A phenylalanine on a helix of the target, a bacterial polymerase beta nucleotidyltransferase domain-containing protein, was the landmark of this site. Nonpolar side chains ran along the helix from it, bordered by polar and charged ones, and a 64-residue minibinder lay against them with two helices.

Target sequence: MKKLDEIKHVFEQVGGVRLAYLFGSQASGQTGPLSDYDFAVYLGGKDRKKNFEKKIEIQNKISQVLKTNNVDVAVLNEIDEPEFKYSVITEGKLIFEKEPYKMLVEPAILNQYFDFHESLRKYNLTSA

Starting binder: SDEEEEIRELAEENLKNTKKREKELEEIIKEEIKSGADPEIIKYIRKLLKLARKALKNLKKILQ

Computed backbone of the complex, before any changes:
């Protein structure tokens, strides 16, 4: 990915970013002139309004670095979609970490993913 | 510090949940092998088990 060091610096400057992943087409290498840049972040704060403001700040700063408006930032703290979060940590690329948050956050996401699939499996068994 | 205490509390909770997950994945693998499940399903579950075991090792380091 172009300008990776400048993007890492954005996460340092904003503050309160515990993890950042690149995912989607830029992580897979399937890029074209209209490709989106998809980032997922795990933030330290619990205030949804402040988290939204950080999301927008990150989007704006990365858009300036990459010279494109095709930048999306997802806040993992506020997403209740286990399959999405699983795909980010397993198929994405971790590009920024405050230690030891990878080792804390990823197991929790894996456990949520497993619990989600176990609930679906049990439902199918009981409904059969 | 407050952050160090938060990290420790999260690590303890994740350790408990991940130990439970490891045991459940071990039982599921046995069941799926017995039932002759698709090798790709078994491979997928083994990947989840490997990730759980790696997580246990790392979480124990945080708590030492």
């Amino acid at each position: 990915m172009k300008k990776l060091d400048e993007i890492k610096h954005v996460f340092e400057q904003v503050g309160g970013v515990r993890l950042a992943y690149l995912f989607g087409s830029q992580a897979s290498g399937q890029t074209g002139p209209l490709s989106d840049y998809d980032f997922a972040v795990y933030l330290g704060g619990k205030d949804r309004k402040k988290n939204f403001e950080k999301k927008i700040e990150i989007q704006n700063k990365i858009s300036q670095v990459l010279k494109t408006n095709n930048v999306d930032v997802a806040v993992l703290n506020e997403i209740d979609e286990p399959e999405f979060k699983y795909s980010v940590i397993t198929e994405g690329k971790l590009i920024f970490e405050k230690e030891p948050y990878k080792m804390l956050v990823e197991p929790a996401i894996l456990n949520q993913y497993f619990d989600f699939h176990e609930s679906l499996r049990k439902y199918n068994l009981t409904s059969a | 510090s407050d952050e160090e205490e938060e990290i420790r509390e999260l690590a303890e909770e994740n350790l408990k949940n991940t130990k439970k997950r490891e045991k459940e994945l071990e039982e599921i693998i046995k069941e799926e092998i017995k039932s002759g499940a698709d090798p790709e399903i078994i491979k997928y579950i083994r990947k989840l088990l490997k990730l759980a075991r790696k997580a246990l090792k790392n979480l124990k380091k945080i708590l030492q």

All structures and outcomes here were computed rather than measured, with each effect judged by comparing predicted interfaces.

At the start, Arg21, Glu24, Leu25 and Ile28 of the binder's first helix gathered around that landmark, target Phe114. Binder Ile7 and Ile62 covered the other end of the site, near target Pro100 and Leu104. Each mutant was made from the best design so far, called the template, and compared with it.

Asn17Ile, in the binder's first helix, left the ranking about level. The asparagine had only grazed target Asn111, whereas isoleucine rested against it. Binder Leu10, Leu51 and Ala52 also picked up nonpolar contacts, but the extra packing brought no clear benefit, and the swap was not kept.

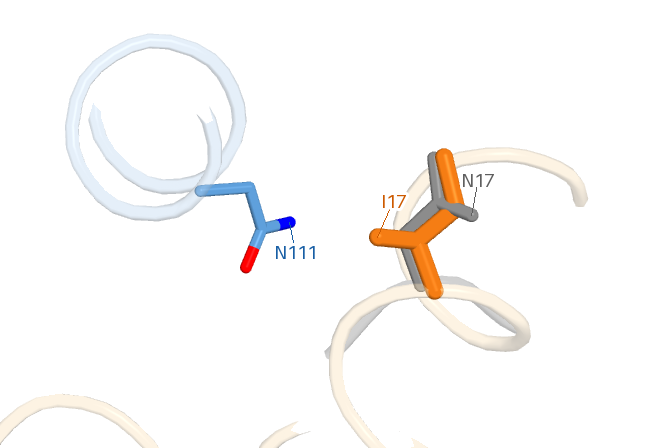
Asn17Ile beside target Asn111, with the old side chain in gray, the new one in orange and target residues in blue. The close-ups each come from a single predicted structure, whose polar contacts are dashed; the text counts only contacts that most of the models share.

With Arg21Lys, predicted affinity fell sharply. Arginine had lain against target Phe114 and formed a salt bridge with target Asp115. Lysine preserves the charge but lacks the flat guanidinium group, so charge alone was apparently not enough. The mutant could not be placed reliably on the target, leaving the structural cause uncertain.

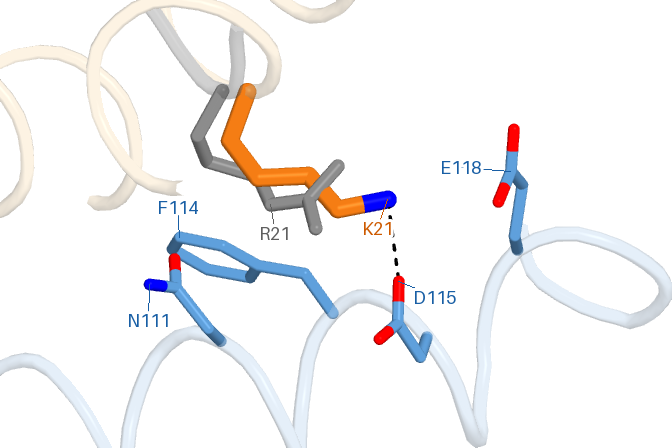
Arg21Lys with target Asn111, Phe114, Asp115 and Glu118.

Glu24Ser ranked higher and became the template. Serine still touched target Phe114, as glutamate had. One turn away, binder Arg21 gave up its salt bridge to target Asp115 for contact with target Leu110 and a hydrogen bond to Asn111, while binder Asn14 reached target Ala108. Removing a long, negative side chain may have suited an aromatic ring flanked by the target's acidic Asp115 and Glu118.

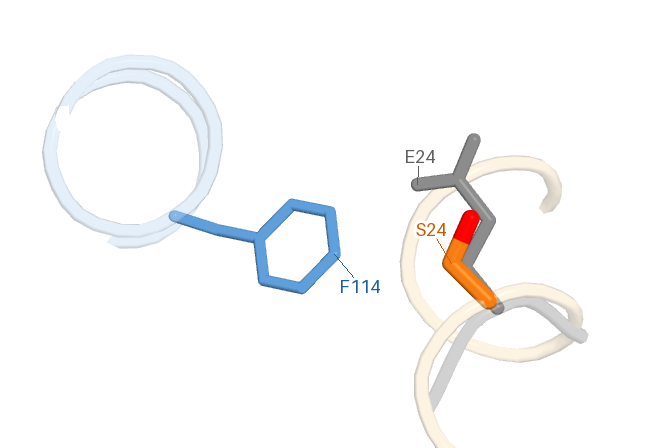
Glu24Ser next to target Phe114.

Glu3Tyr, near the binder's N-terminus, ranked far lower. Glutamate had made a salt bridge with target Lys98 and a hydrogen bond to target Tyr101, whereas tyrosine merely leaned on target Arg18 and Lys98. Binder Glu6 took over the bond to Tyr101, but binder Leu48 and Leu59 lost contacts. A neutral ring seemed a poor substitute for a carboxylate at this basic edge of the site.

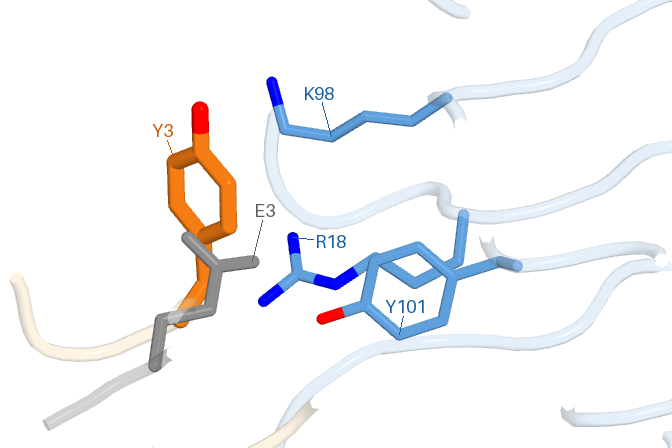
Glu3Tyr among target Arg18, Lys98 and Tyr101.

Asn17Ile, repeated on the template carrying Ser24, lowered predicted affinity. Both the old and new side chains touched target Asn111. However, binder Arg21 returned to target Asp115 and lost its packing against target Leu110 and Asn111, and binder Ser24 came away from target Phe114. The swap may have disturbed an arrangement that the starting design had not had.

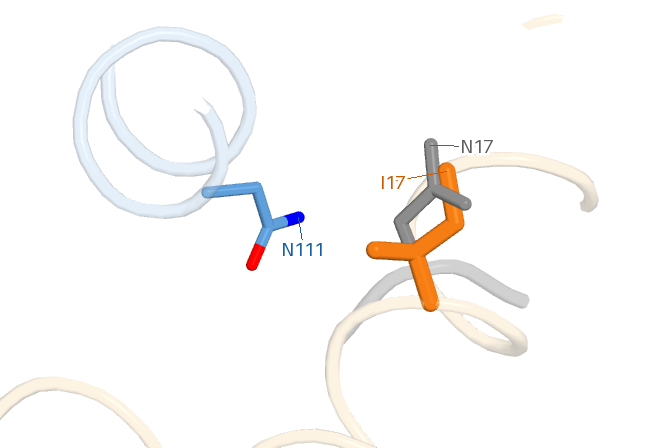
Asn17Ile and target Asn111.

The Asn14Glu mutant ranked below the template. In the middle of the first helix, asparagine had hydrogen-bonded to the backbone of target Leu104. Glutamate stayed against target Ala108 but bonded to target Asn111 instead. Binder Arg21 lost its own bond to Asn111 while regaining its salt bridge, and binder Ile28 left target Phe114. Competition for Asn111 could have contributed to the decline.

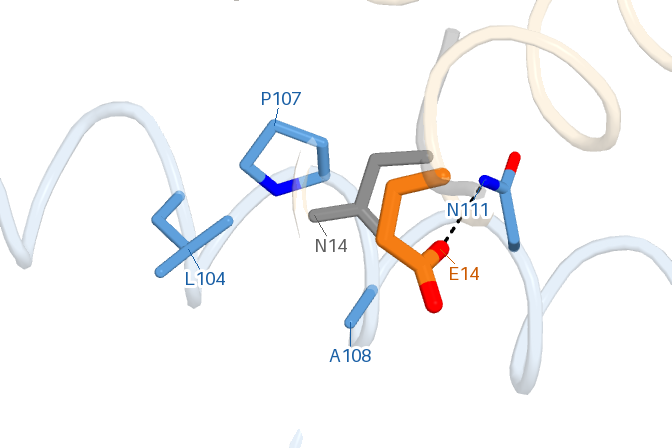
Asn14Glu with target Leu104, Pro107, Ala108 and Asn111.

A large fall in predicted affinity followed Thr18Ser, one turn further along. Serine kept threonine's hydrogen bond to target Asn111, yet binder Arg21 shifted from target Leu110 and Asn111 toward Asp115, and binder Ser24 lost touch with target Phe114. Threonine's methyl group may have helped to set the local geometry, though the contacts did not explain so large an effect.

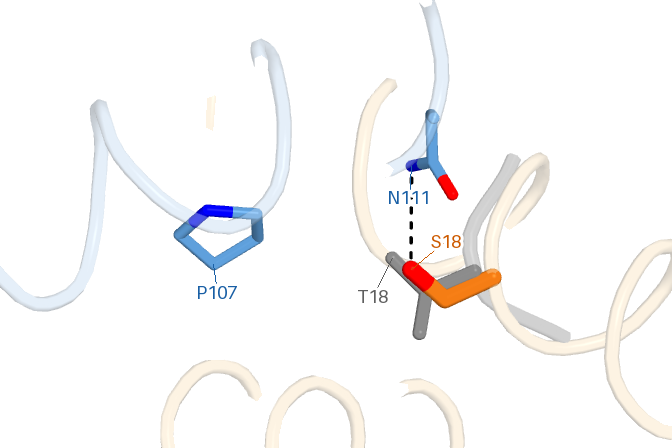
Thr18Ser near target Pro107 and Asn111.

Leu25Lys sent the ranking far down. Leucine had given target Phe114 a nonpolar partner on the first helix, and no dependable binding arrangement emerged with lysine. A plausible cause was the cost of burying a charge against the ring, but there were no reliable new contacts to confirm it.

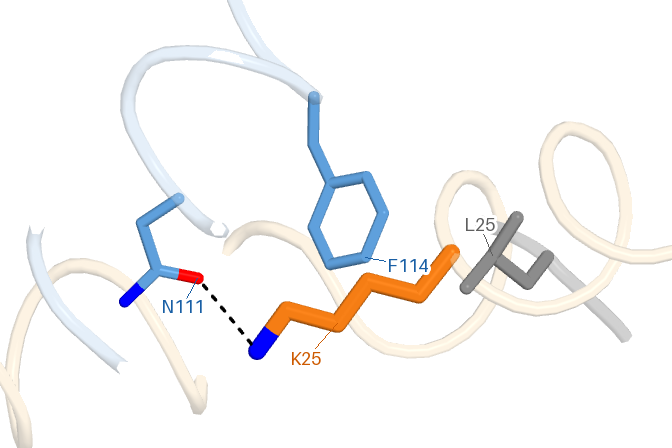
Leu25Lys with target Asn111 and Phe114.

Predicted affinity fell steeply with Glu6Gln, early in the first helix. Glutamate had formed a salt bridge with target Arg18, while glutamine found no lasting partner. A new salt bridge between binder Glu32 and target Arg121 did not make up the difference. Because glutamine is nearly the same shape as glutamate, the missing charge was the likeliest cause.

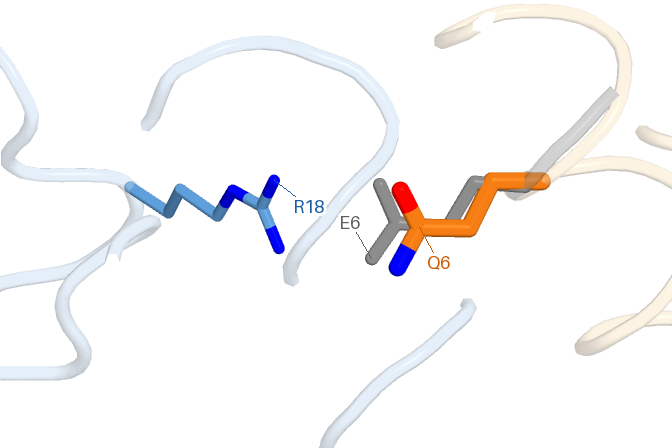
Glu6Gln opposite target Arg18.

Ala52Met, in the second helix, raised predicted affinity and was carried forward with Ser24. Alanine had made no consistent contact, whereas methionine reached target Leu110 and Phe114. Binder Leu48 also gained target Phe114, and binder Leu51 met target Tyr86, while binder Arg21 traded Leu110 and its bond to Asn111 for the Asp115 salt bridge. The long, flexible side chain probably filled nonpolar space that alanine had left open.

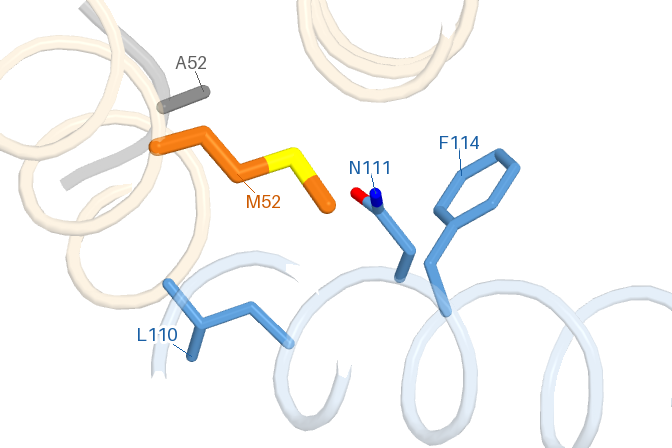
Ala52Met with target Leu110, Asn111 and Phe114.

Thr18Leu ranked far below this new template. Leucine settled against target Pro107 and Asn111 but could not make threonine's hydrogen bond to Asn111. Taken with the serine mutant, this suggested that binder position 18 needed both a hydroxyl and a compact, branched shape, since neither the bond alone nor nonpolar bulk alone had sufficed.

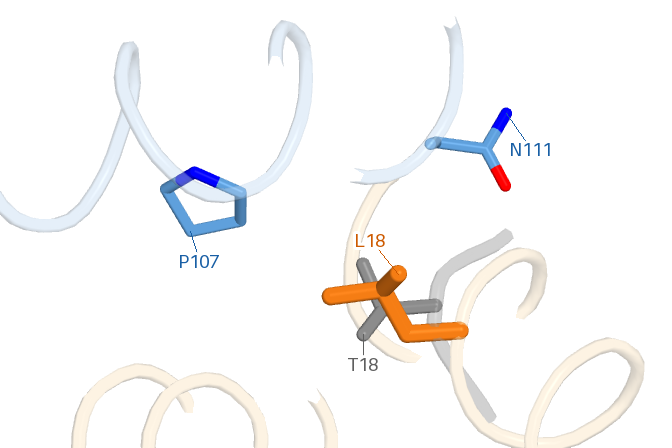
Thr18Leu beside target Pro107 and Asn111.

Arg21Asn made little difference to predicted affinity, and the template kept arginine. Asparagine still touched target Phe114 and hydrogen-bonded to target Asn111, although the salt bridge to target Asp115 disappeared and binder Leu48 slipped off Phe114. The salt bridge therefore looked dispensable here. Arginine and asparagine both end in flat, hydrogen-bonding groups, which might explain why they fared better than lysine, though lysine was tested on a different template.

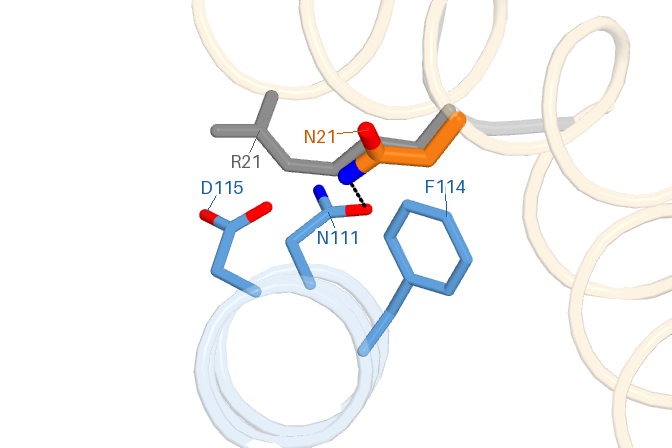
Arg21Asn with target Asn111, Phe114 and Asp115.

For Met52Ile, the ranking was much lower. Isoleucine held on to target Phe114 but no longer reached target Leu110. In addition, binder Arg21 lost its packing with target Asn111, and binder Ser24 parted from Phe114. Being nonpolar was evidently insufficient at this position, where a shorter side chain branched near the backbone probably could not follow methionine's path.

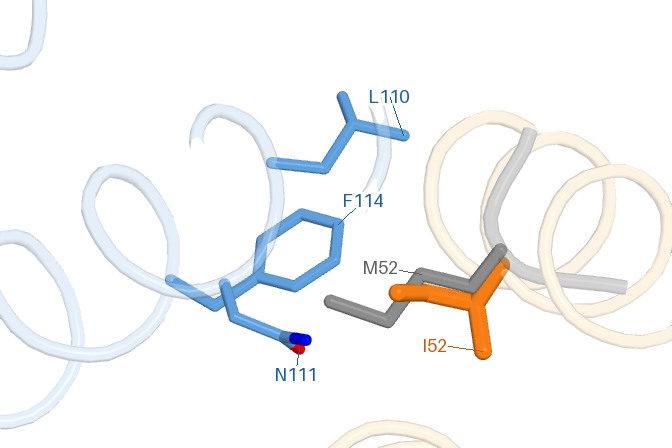
Met52Ile alongside target Leu110, Asn111 and Phe114.

Asn14Tyr caused predicted affinity to fall a long way. The ring lay against target Leu104 and Ala108, but the hydrogen bond to the Leu104 backbone was gone. Changes spread in both directions: binder Glu3 switched from target Lys98 to Arg18, and binder Ser24 and Leu48 left target Phe114. The bulky side chain may have shifted how the whole binder sat.

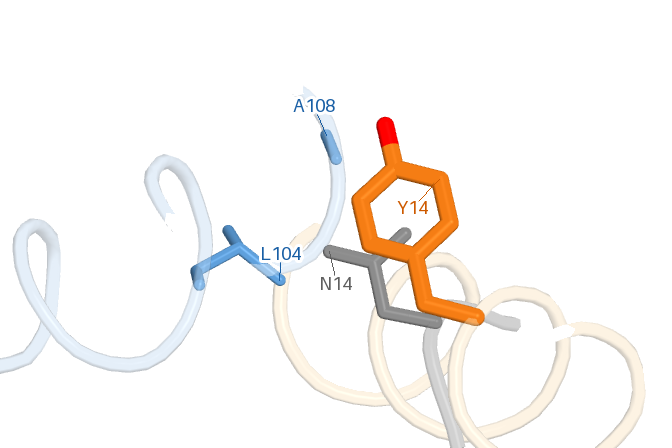
Asn14Tyr near target Leu104 and Ala108.

The Asn58Asp mutant ranked about even with the template and was not adopted. Late in the second helix, aspartate touched target Met103 just as asparagine had, while binder Ile62 lost contact with target Leu104. This position appeared to tolerate a negative charge on a side chain of similar size.

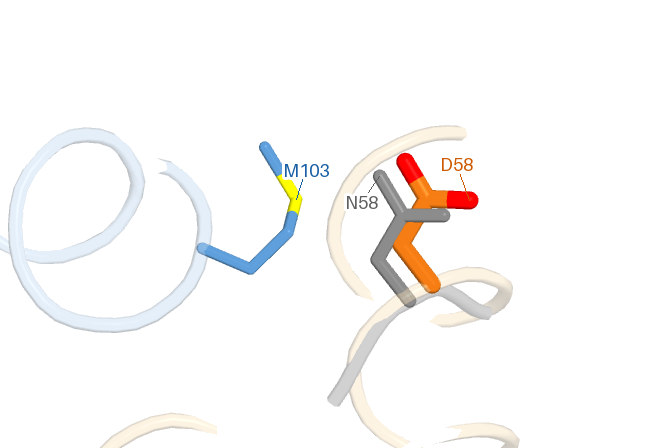
Asn58Asp next to target Met103.

Asn14Glu, now on the template carrying Met52, left predicted affinity essentially unchanged and was not retained. Glutamate again exchanged the bond to the backbone of target Leu104 for one to target Asn111, and it touched target Ala108. This time binder Arg21 had no hydrogen bond to Asn111 to lose, and the other contacts held, which may be why the earlier penalty did not recur.

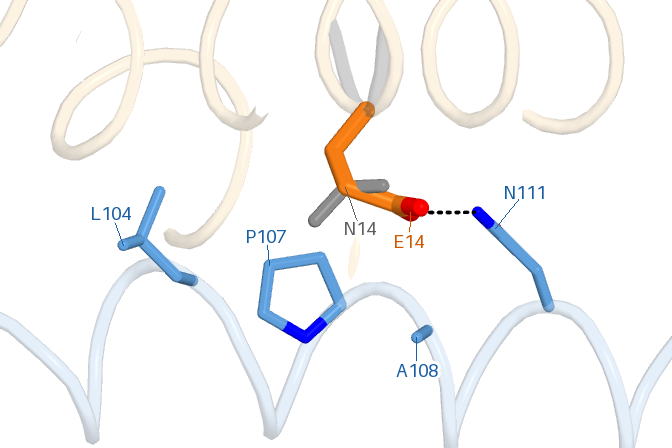
Asn14Glu among target Leu104, Pro107, Ala108 and Asn111.

The ranking hardly moved with Ile62Tyr, near the binder's C-terminus, so isoleucine stayed. It had touched target Pro100, Met103 and Leu104, of which tyrosine kept only Met103. Binder Leu59 replaced binder Asn58 against that methionine, and binder Asn14 met target Pro107. These adjustments may have offset the lost packing.

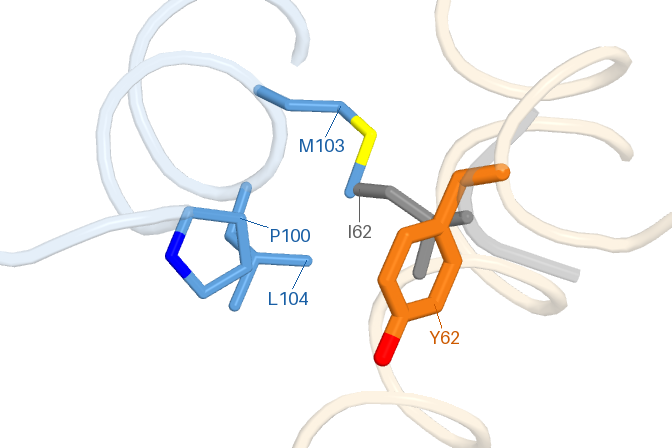
Ile62Tyr with target Pro100, Met103 and Leu104.

The best design overall carried Glu24Ser and Ala52Met. It ranked far higher than the starting binder, and its interface was predicted with confidence.

Final binder: SDEEEEIRELAEENLKNTKKREKSLEEIIKEEIKSGADPEIIKYIRKLLKLMRKALKNLKKILQ

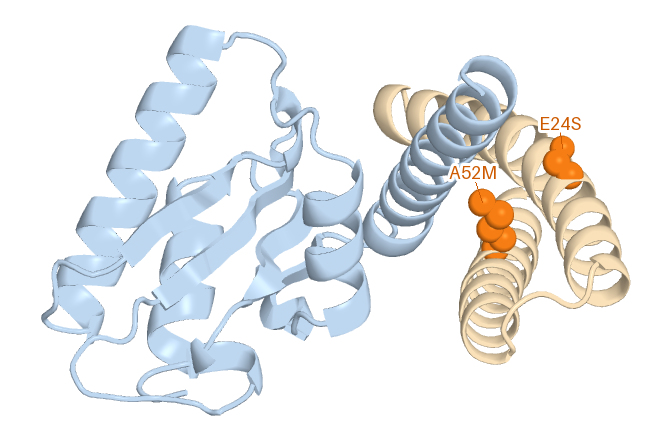
The final complex, with the target in pale blue, the binder in pale orange and the side chains from Glu24Ser and Ala52Met as orange spheres.

The predictions favored a binder that enclosed target Phe114 in mostly nonpolar side chains. Binder Leu25, Ile28, Leu48 and Met52 supplied these, with methionine also reaching target Leu110, and a small, neutral serine was preferred to glutamate at position 24. Binder Ile7, Leu51, Ala55, Leu59 and Ile62 covered the rest of the nonpolar strip, although only position 62 was varied in that group.

Among polar contacts, the predictions favored threonine at binder position 18, facing target Asn111, and glutamates at positions 3 and 6, near target Lys98 and Arg18. The evidence for Glu6 came from an earlier template, as its salt bridge was absent from the final interface. Binder position 21 accepted arginine or asparagine, position 14 was most dependable as asparagine, and positions 58 and 62 tolerated aspartate and tyrosine respectively.

The binder changes to avoid, by these predictions, were lysine at 21 or 25, serine or leucine at 18, tyrosine at 14, isoleucine at 52, and loss of the negative charge at 3 or 6. Isoleucine at 17 and glutamate at 14 were neutral on one template and costly on another, and neither raised predicted affinity.